# Substitutions in an antibody Fv against an Acinetobacter DUF4468 domain-containing protein

Target sequence: MNKQYILLISLLLAPTVNANLPRTKPLFAQMKNNQLCIFIQDDKASLGYENRAYVYTTNLDELSSRSDDYEKIYYNIEIPKGFKNCISIPLDHIERNKPHDIFIELDKTYSFRICISDKNQIYRVDQSQKCSNELYEVKEQKAQSLLDRIFAKIKEILARLFG

Starting Fv, numbered sequentially along each chain: VH: EVQLVESGGGLVQPGGSLRLSCAASGFTFSDYRMHWVRQAPGKGLEWVASINLYNGRTYYADSVKGRFTISADTSKNTAYLQMNSLRAEDTAVYYCARNLGPTDVPGLYFFAYWGQGTLVTVSS VL: DIQMTQSPSSLSASVGDRVTITCRASQSIASFLAWYQQKPGKAPKLLIYSASSLLSGVPSRFSGSRSGTDFTLTISSLQPEDFATYYCQQVNRYPYTFGQGTKVEIK

Predicted structure:
């Protein structure tokens, strides 16, 4: 009898533990001096423990040895928030036309998934983990940021009218 | 809520076959990878097989390659492990597990959700 | 294949003790390291993902750290519910190998 109530109570409590599973945050990139230059857009970011930024890549091709994958720890750096202070990854670490995950670990993890073409253009990866024909461009990031600002302004106006 | 329920375990003779099922609920089934992990009595955990439910790609431990087949039926939200040519060393509790994050999110490959397991005994 | 060497294989401890378990990878696995807790007759439970990230709902007395290919799980003040077997696992590349486990027992 007591085991039945303990089991029922345990079952009722378990589902809420996983409601807030963490997700990686967006990573952004642009080509700079023929290198992949990566940065974040998070005003509240801080370096990880011991003031680290840990940067690494993962070749997602199942046949890759991954011997060329990039891996580096940066200490006491300014958080890379744009073109001027982005972190550069030499392209010899990124096999062309193969999907790669790119990571920066700070206090939180930032990542995105890309391919780099033979012409050093950044392309998006589809849900099957194959390189797509969809170009990744900085203009796309600016347009989204502008839309976000417009929506924030609209929300402010609506709050004034109904608030 | 995420739930995984294994079934299909039992007693089987060496050389026999068995099919395990993992019924899933509480998430968009095809967005994730599913895994089978086994644990022999009194022993540690051993990864057995994985499937990417979005594209159907499969992965196997060398100890089971050619004998076991992982598959799924997305209309039933169920993953399967077909086990052929069973050996005594395949005796274990078999767990199914799901990744922490969906397959299109980098790096969240950790096994966050587990079933309660189903026992497979391979004995004369 | 990437081997995960976990130590110690067992330890005895009292409630309130600080417990440290180590796991060494045979090659770089970046931060693709998980820690699991397993109690007898139960499925494993994920505690730590990405080497040092605490899963929501896991008590803050659990922490993980990385130094190169050496990974550490620490329980700062052992509680009665923490007596269990602990496993590390790499998920950097297939096969996704586990350490052999560390059984934490009541002294």
């Amino acid at each position: 009898m007591n085991k039945q109530y303990i089991l029922l109570i345990s079952l009722l409590l378990a589902p809420t533990v996983n409601a807030n599973l963490p997700r990686t945050k967006p990573l952004f990139a642009q080509m700079k001096n023929n290198q992949l230059c990566i940065f974040i857009q998070d005003d509240k970011a801080s370096l990880g423990y011991e003031n680290r930024a840990y940067v690494y890549t993962t070749n997602l091709d199942e046949l890759s040895s991954r011997s060329d994958d990039y891996e580096k720890i940066y200490y006491n750096i300014e958080i890379p928030k744009g073109f001027k202070n982005c972190i550069s990854i030499p392209l010899d670490h990124i096999e062309r036309n193969k999907p790669h995950d790119i990571f920066i670990e700070l206090d939180k993890t930032y990542s995105f998934r890309i391919c780099i073409s033979d012409k050093n253009q950044i392309y998006r990866v589809d849900q099957s983990q194959k390189c797509s024909n969809e170009l990744y461009e900085v203009k796309e990031q600016k347009a989204q940021s502008l839309l976000d600002r417009i929506f924030a302004k609209i929300k402010e106006i609506l709050a004034r009218l109904f608030g | 809520e995420v739930q995984l329920v294994e079934s299909g375990g039992g007693l089987v003779q060496p050389g026999g076959s068995l099919r395990l099922s993992c019924a899933a609920s509480g998430f968009t089934f095809s967005d994730y990878r599913m895994h089978w992990v086994r644990q022999a009595p009194g022993k540690g955990l051993e990864w057995v097989a994985s499937i990417n439910l979005y594209n159907g790609r499969t992965y196997y431990a060398d100890s089971v390659k050619g004998r076991f087949t992982i598959s799924a039926d997305t209309s039933k939200n169920t993953a399967y492990l077909q086990m052929n040519s069973l050996r005594a060393e395949d005796t274990a509790v078999y767990y199914c597990a799901r990744n922490l994050g969906p397959t299109d999110v980098p790096g969240l490959y950790f096994f966050a959700y587990w079933g309660q397991g189903t026992l497979v005994t391979v004995s004369s | 294949d990437i081997q995960m060497t976990q130590s110690p294989s067992s330890l005895s401890a009292s409630v309130g003790d600080r417990v440290t378990i180590t796991c060494r990878a045979s090659q770089s696995i970046a931060s693709f390291l998980a820690w699991y807790q397993q109690k007898p007759g139960k499925a494993p439970k994920l505690l730590i993902y990405s080497a040092s990230s605490l899963l929501s709902g896991v008590p803050s007395r659990f922490s993980g750290s990385r130094s190169g290919t050496d990974f550490t799980l620490t329980i700062s003040s052992l509680q009665p519910e923490d007596f269990a077997t602990y496993y590390c696992q790499q998920v950097n590349r297939y096969p996704y190998t586990f350490g052999q486990g560390t059984k934490v027992e009541i002294k």

All structures and binding changes here are computed predictions, not experimental observations.

## Round 1: heavy L100→V, heavy Y113→L, light S31→Q

In CDR-H3, L100 grazed target L21 and Y113 made no lasting contact. Light S31, in CDR-L1, hydrogen-bonded to target E105. With these substitutions, predicted affinity fell far below the baseline, the best design so far.

V100 packed against L21, L113 stayed unengaged, and Q31 traded E105 for target Y56. The pose shifted, and heavy T103 lost its hydrogen bond to target R113. That rearrangement may explain the drop, but no single substitution could be blamed.

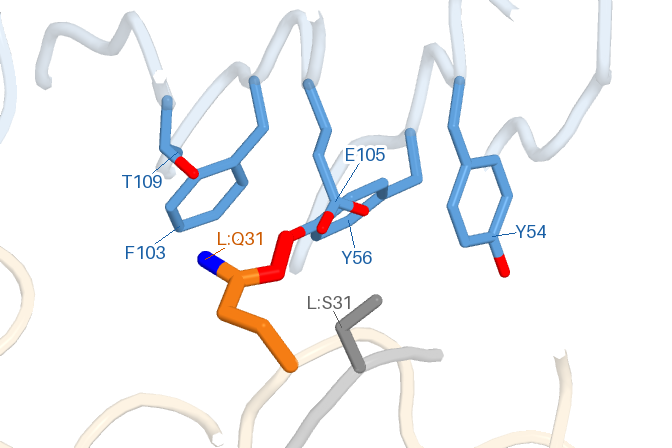
Light S31→Q with target Y54, Y56 and E105; old side chains are gray, new ones orange and target residues blue. Here and below, any dashes link polar atoms that lie close in one sampled model; the text counts only contacts that most of the models share.

## Round 2: heavy R33→P, P106→G, Y113→H

R33 in CDR-H1 hydrogen-bonded to target Q129. In CDR-H3, P106 nestled against target D101, F103, S111 and F112, while Y113 had no regular partner. The variant's modelled interaction lost much of the baseline's strength.

No reliable pose emerged. Removing both a hydrogen-bond donor and a rigid, well-packed ring was plausibly too costly.

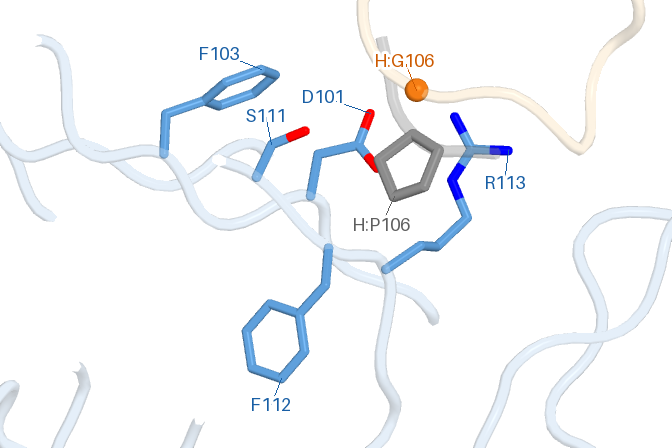
Heavy P106→G with target D101, F103, S111 and F112.

## Round 3: light N92→Y

N92 in CDR-L3 hydrogen-bonded to target R66 through both side chain and backbone. Under N92→Y, the interface was predicted to become stronger, and this became the baseline.

Tyrosine kept the backbone bond and packed against target T58 and R66, while heavy R57 gained a salt bridge to target E62. The broad ring probably covered this surface better than the small amide.

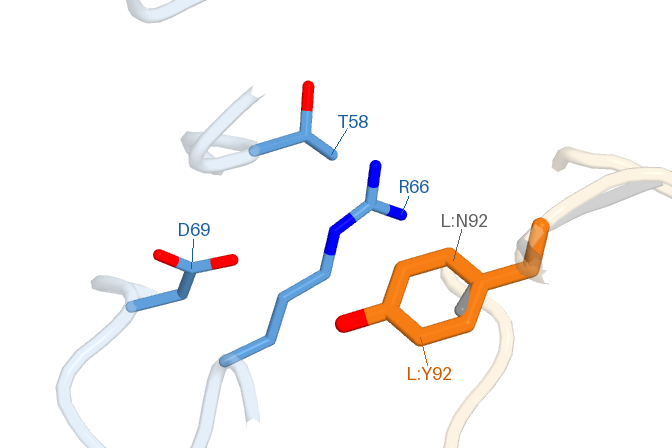
Light N92→Y with target T58, R66 and D69.

## Round 4: heavy D104→N, light S28→N, light S31→D

D104 in CDR-H3 brushed target R113 and Q127. In CDR-L1, S28 and S31 hydrogen-bonded to target E71 and E105, respectively. Modelling suggested that the binder lost a great deal of affinity.

The variant could not be placed with confidence. Repulsion between D31 and E105 was a plausible cause, though never tested alone.

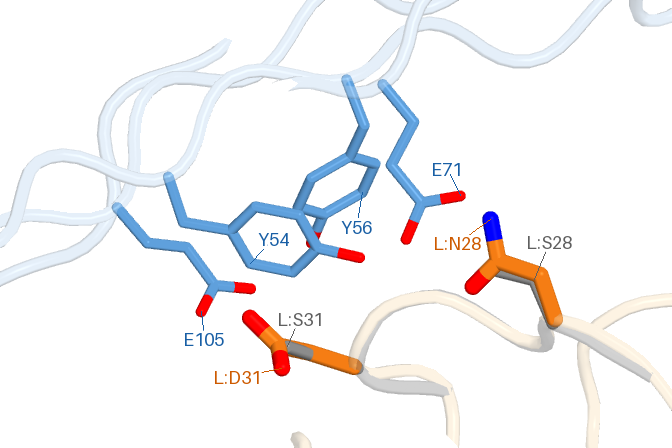
Light S31→D and S28→N, laid onto the baseline pose, with target Y54, Y56, E71 and E105.

## Round 5: light S52→R

S52 in CDR-L2 had no steady hold on the target. With arginine there, predicted affinity rose above the baseline, and the substitution was kept.

R52 packed against target Y49. Its long side chain apparently reached an aromatic surface that serine could not.

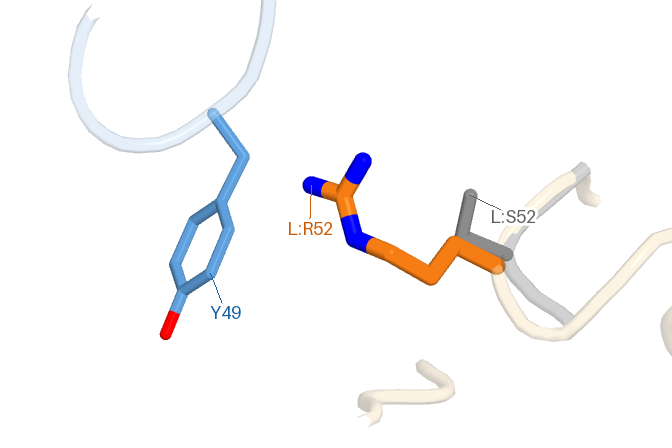
Light S52→R with target Y49.

## Round 6: heavy R57→K, T103→I, V105→T

R57 in CDR-H2 packed and formed a salt bridge with target E62. In CDR-H3, the T103 backbone hydrogen-bonded to target R113 and Q129, and V105 skimmed target T24 and R113. The modelled interaction kept roughly its strength, so the baseline stood.

Lysine preserved the positive charge and the E62 contacts. I103 kept the R113 bond but packed against Q129 instead, and T105 remained peripheral. These exchanges seemed to conserve what mattered.

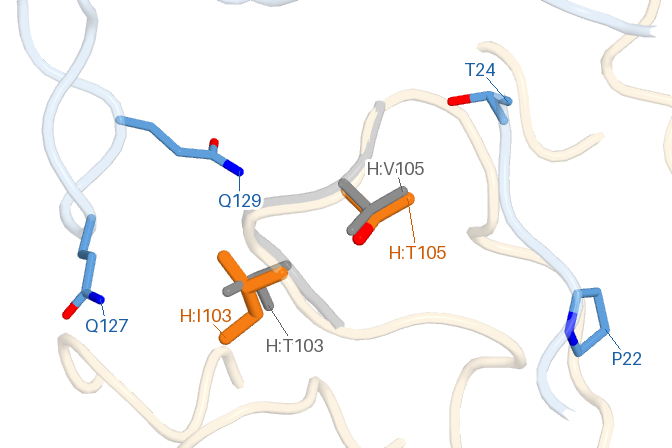
Heavy T103→I and V105→T with target T24, Q127 and Q129.

## Round 7: heavy Y54→G

Y54 in CDR-H2 lay against target Q127 and S128. Under Y54→G, the computed interface became weaker, and the substitution was dropped.

Glycine only grazed S128, and heavy R57 stopped packing on target E62. Uncompensated contact loss or a looser loop could account for this.

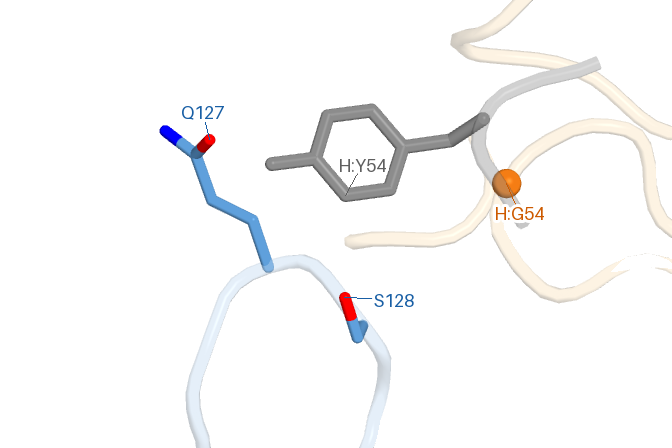
Heavy Y54→G with target Q127 and S128.

## Round 8: heavy Y54→T, heavy G107→S, light F32→Y

Heavy Y54 rested on target Q127 and S128, and G107 in CDR-H3 lightly touched target D101 and F103. Light F32, in CDR-L1, packed against target Y56, T58 and F103. Modelling indicated a large loss of affinity.

No trustworthy pose was found. Adding atoms at heavy 107 and light 32 might have crowded target F103, but the effects could not be separated.

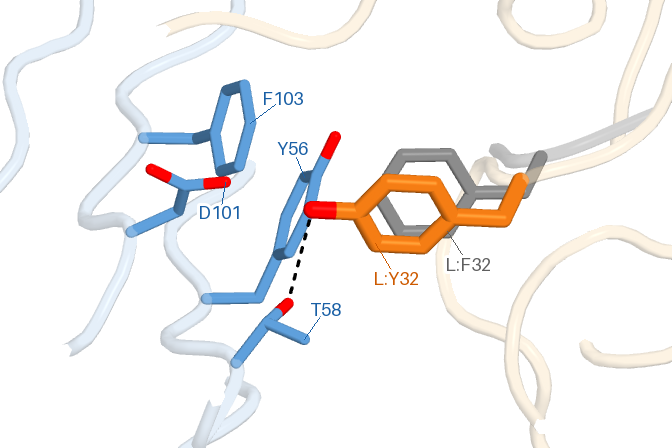
Light F32→Y with target Y56, T58 and F103.

## Round 9: heavy T103→I

This substitution now came alone, at the residue whose backbone bonded to target R113 and Q129. Predicted affinity about matched the baseline, which was retained.

Isoleucine again kept the R113 bond and replaced the Q129 bond with packing, apparently an even trade.

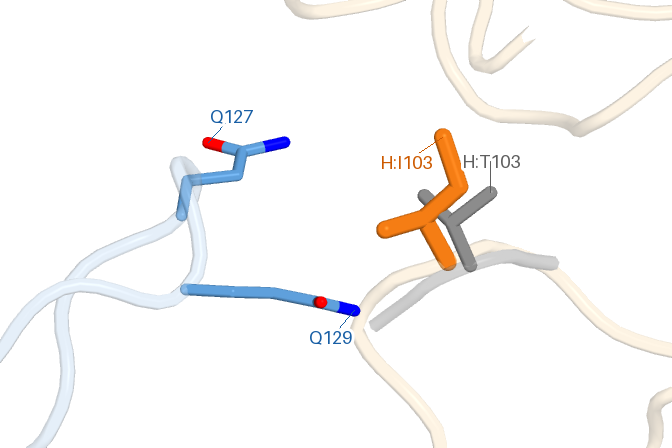
Heavy T103→I with target Q127 and Q129.

## Round 10: heavy G107→N

G107, next to the well-packed heavy P106, made only glancing contact with target D101 and F103. The variant's predicted interaction was far weaker than the baseline's.

Its pose was uncertain. Glycine takes little room and allows unusual backbone angles, and either property may have mattered here. The serine in round 8 fitted that reading.

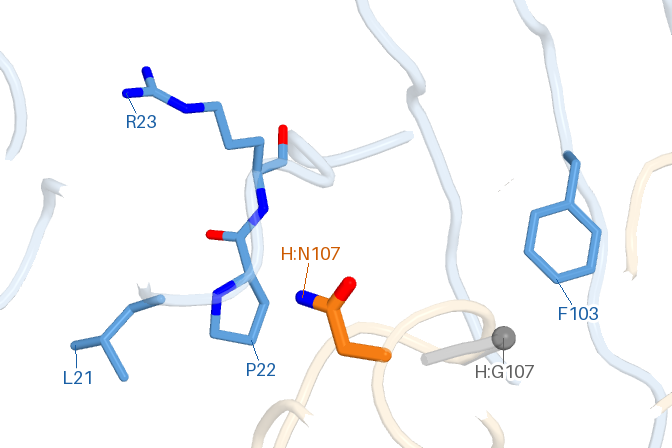
Heavy G107→N, laid onto the baseline pose, with target P22, R23 and F103.

## Round 11: light A30→L

A30 in CDR-L1 packed against target Y56. Under A30→L, the interface was expected to weaken, so alanine stayed.

Leucine reached both Y56 and target E71, and light Y92 gained a hydrogen bond to target D69. However, light S28 lost its bond to E71, and heavy R57 lost target E62. A nonpolar group beside the E71 carboxylate probably displaced a polar partner without replacing it.

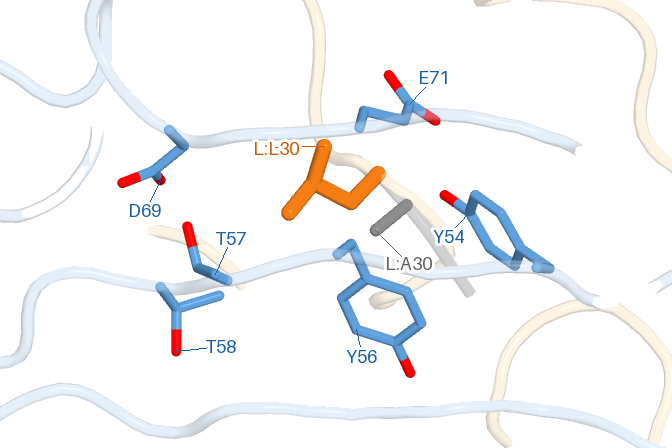
Light A30→L with target Y54, Y56 and E71.

## Round 12: heavy Y54→G, light S31→G, light Y92→G

Heavy Y54 covered target Q127 and S128, light S31 bonded to target E105, and light Y92 packed and bonded with target R66. Modelling suggested that affinity dropped sharply.

No convincing pose remained. Stripping side chains from three loops likely removed too much contact and rigidity together.

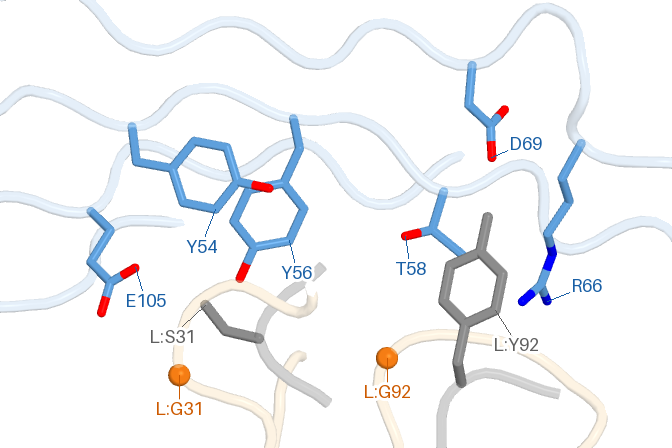
Light Y92→G and S31→G with target Y56, T58, R66 and E105.

## Round 13: heavy R57→K, light A30→K, light F32→L

Heavy R57 paired with target E62, light A30 touched target Y56, and light F32 packed on target Y56, T58 and F103. Predicted affinity increased over the baseline, and all three substitutions were carried forward.

K30 packed against Y56 and formed a salt bridge with target E71, while K57 disengaged and L32 only brushed Y56 and T58. Light Y92 left target R66 and hydrogen-bonded to target D69, which also gained a salt bridge from light R93. Unlike leucine, lysine at light 30 offered E71 a complementary charge, an appealing explanation that no single substitution confirmed.

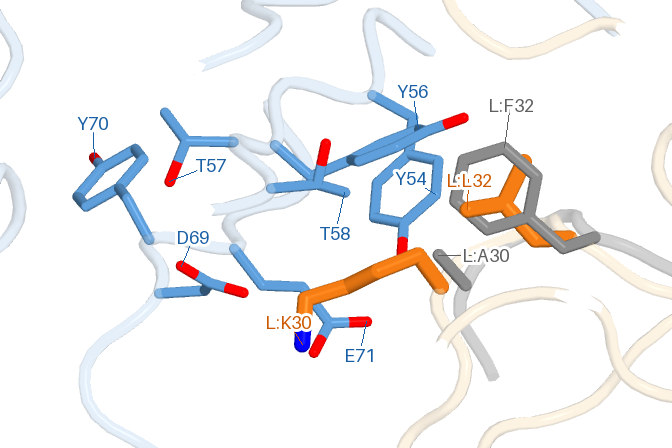
Light A30→K and F32→L with target Y56, T58, D69 and E71.

## Round 14: heavy Y54→S

Y54 still packed against target Q127 and S128. The modelled interaction held about the same strength, and the baseline was unchanged.

Serine made only faint contacts, but heavy N52 gained a hydrogen bond to target Q129, perhaps compensating. The ring was therefore dispensable in this baseline, although glycine had fared worse in an earlier one.

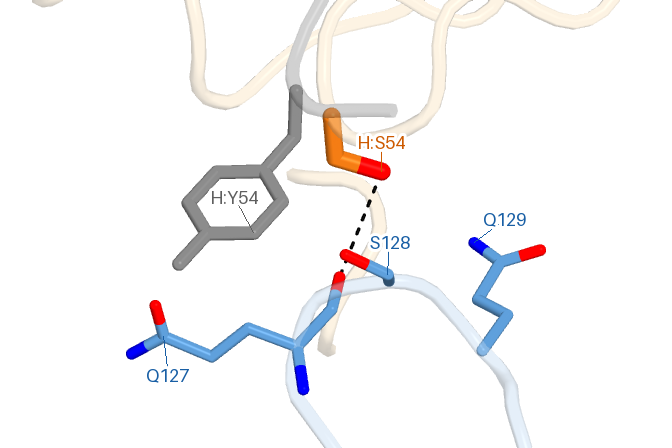
Heavy Y54→S with target Q127, S128 and Q129.

## The resulting design

The best design came from round 13 and carried heavy R57→K and light A30→K, F32→L, S52→R and N92→Y. Its interface was confidently modelled, and its predicted binding far exceeded the starting design's.

Final sequence: VH: EVQLVESGGGLVQPGGSLRLSCAASGFTFSDYRMHWVRQAPGKGLEWVASINLYNGKTYYADSVKGRFTISADTSKNTAYLQMNSLRAEDTAVYYCARNLGPTDVPGLYFFAYWGQGTLVTVSS VL: DIQMTQSPSSLSASVGDRVTITCRASQSIKSLLAWYQQKPGKAPKLLIYSARSLLSGVPSRFSGSRSGTDFTLTISSLQPEDFATYYCQQVYRYPYTFGQGTKVEIK

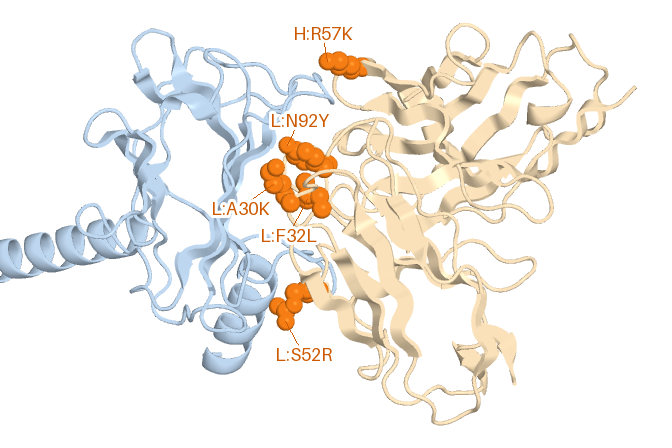
The final complex, with the target pale blue, the binder pale orange and substituted side chains as orange spheres.

## What this target wants

The predictions favored a CDR-H3 with proline at heavy 106 against target F103 and F112, glycine at 107, and tyrosine at 109 bonding to target D101 and R113. Heavy R33 supplied a hydrogen bond to target Q129. Of these, only G107 was tested alone. Heavy 103 accepted threonine or isoleucine, and heavy 54 tyrosine or serine.

On the light chain, the clearest predicted gains came from larger side chains reaching more surface: tyrosine at 92 by target T58, and arginine at 52 against target Y49. The target's acidic E71, D69 and E105 appeared to suit positive or hydrogen-bonding partners, supplied by light S28, K30, S31, R66 and R93.

The predictions argued against leucine at light 30, glycine at heavy 54 and a larger residue at heavy 107. Replacing light S31 or heavy P106 also looked risky, though that evidence came only from combined substitutions.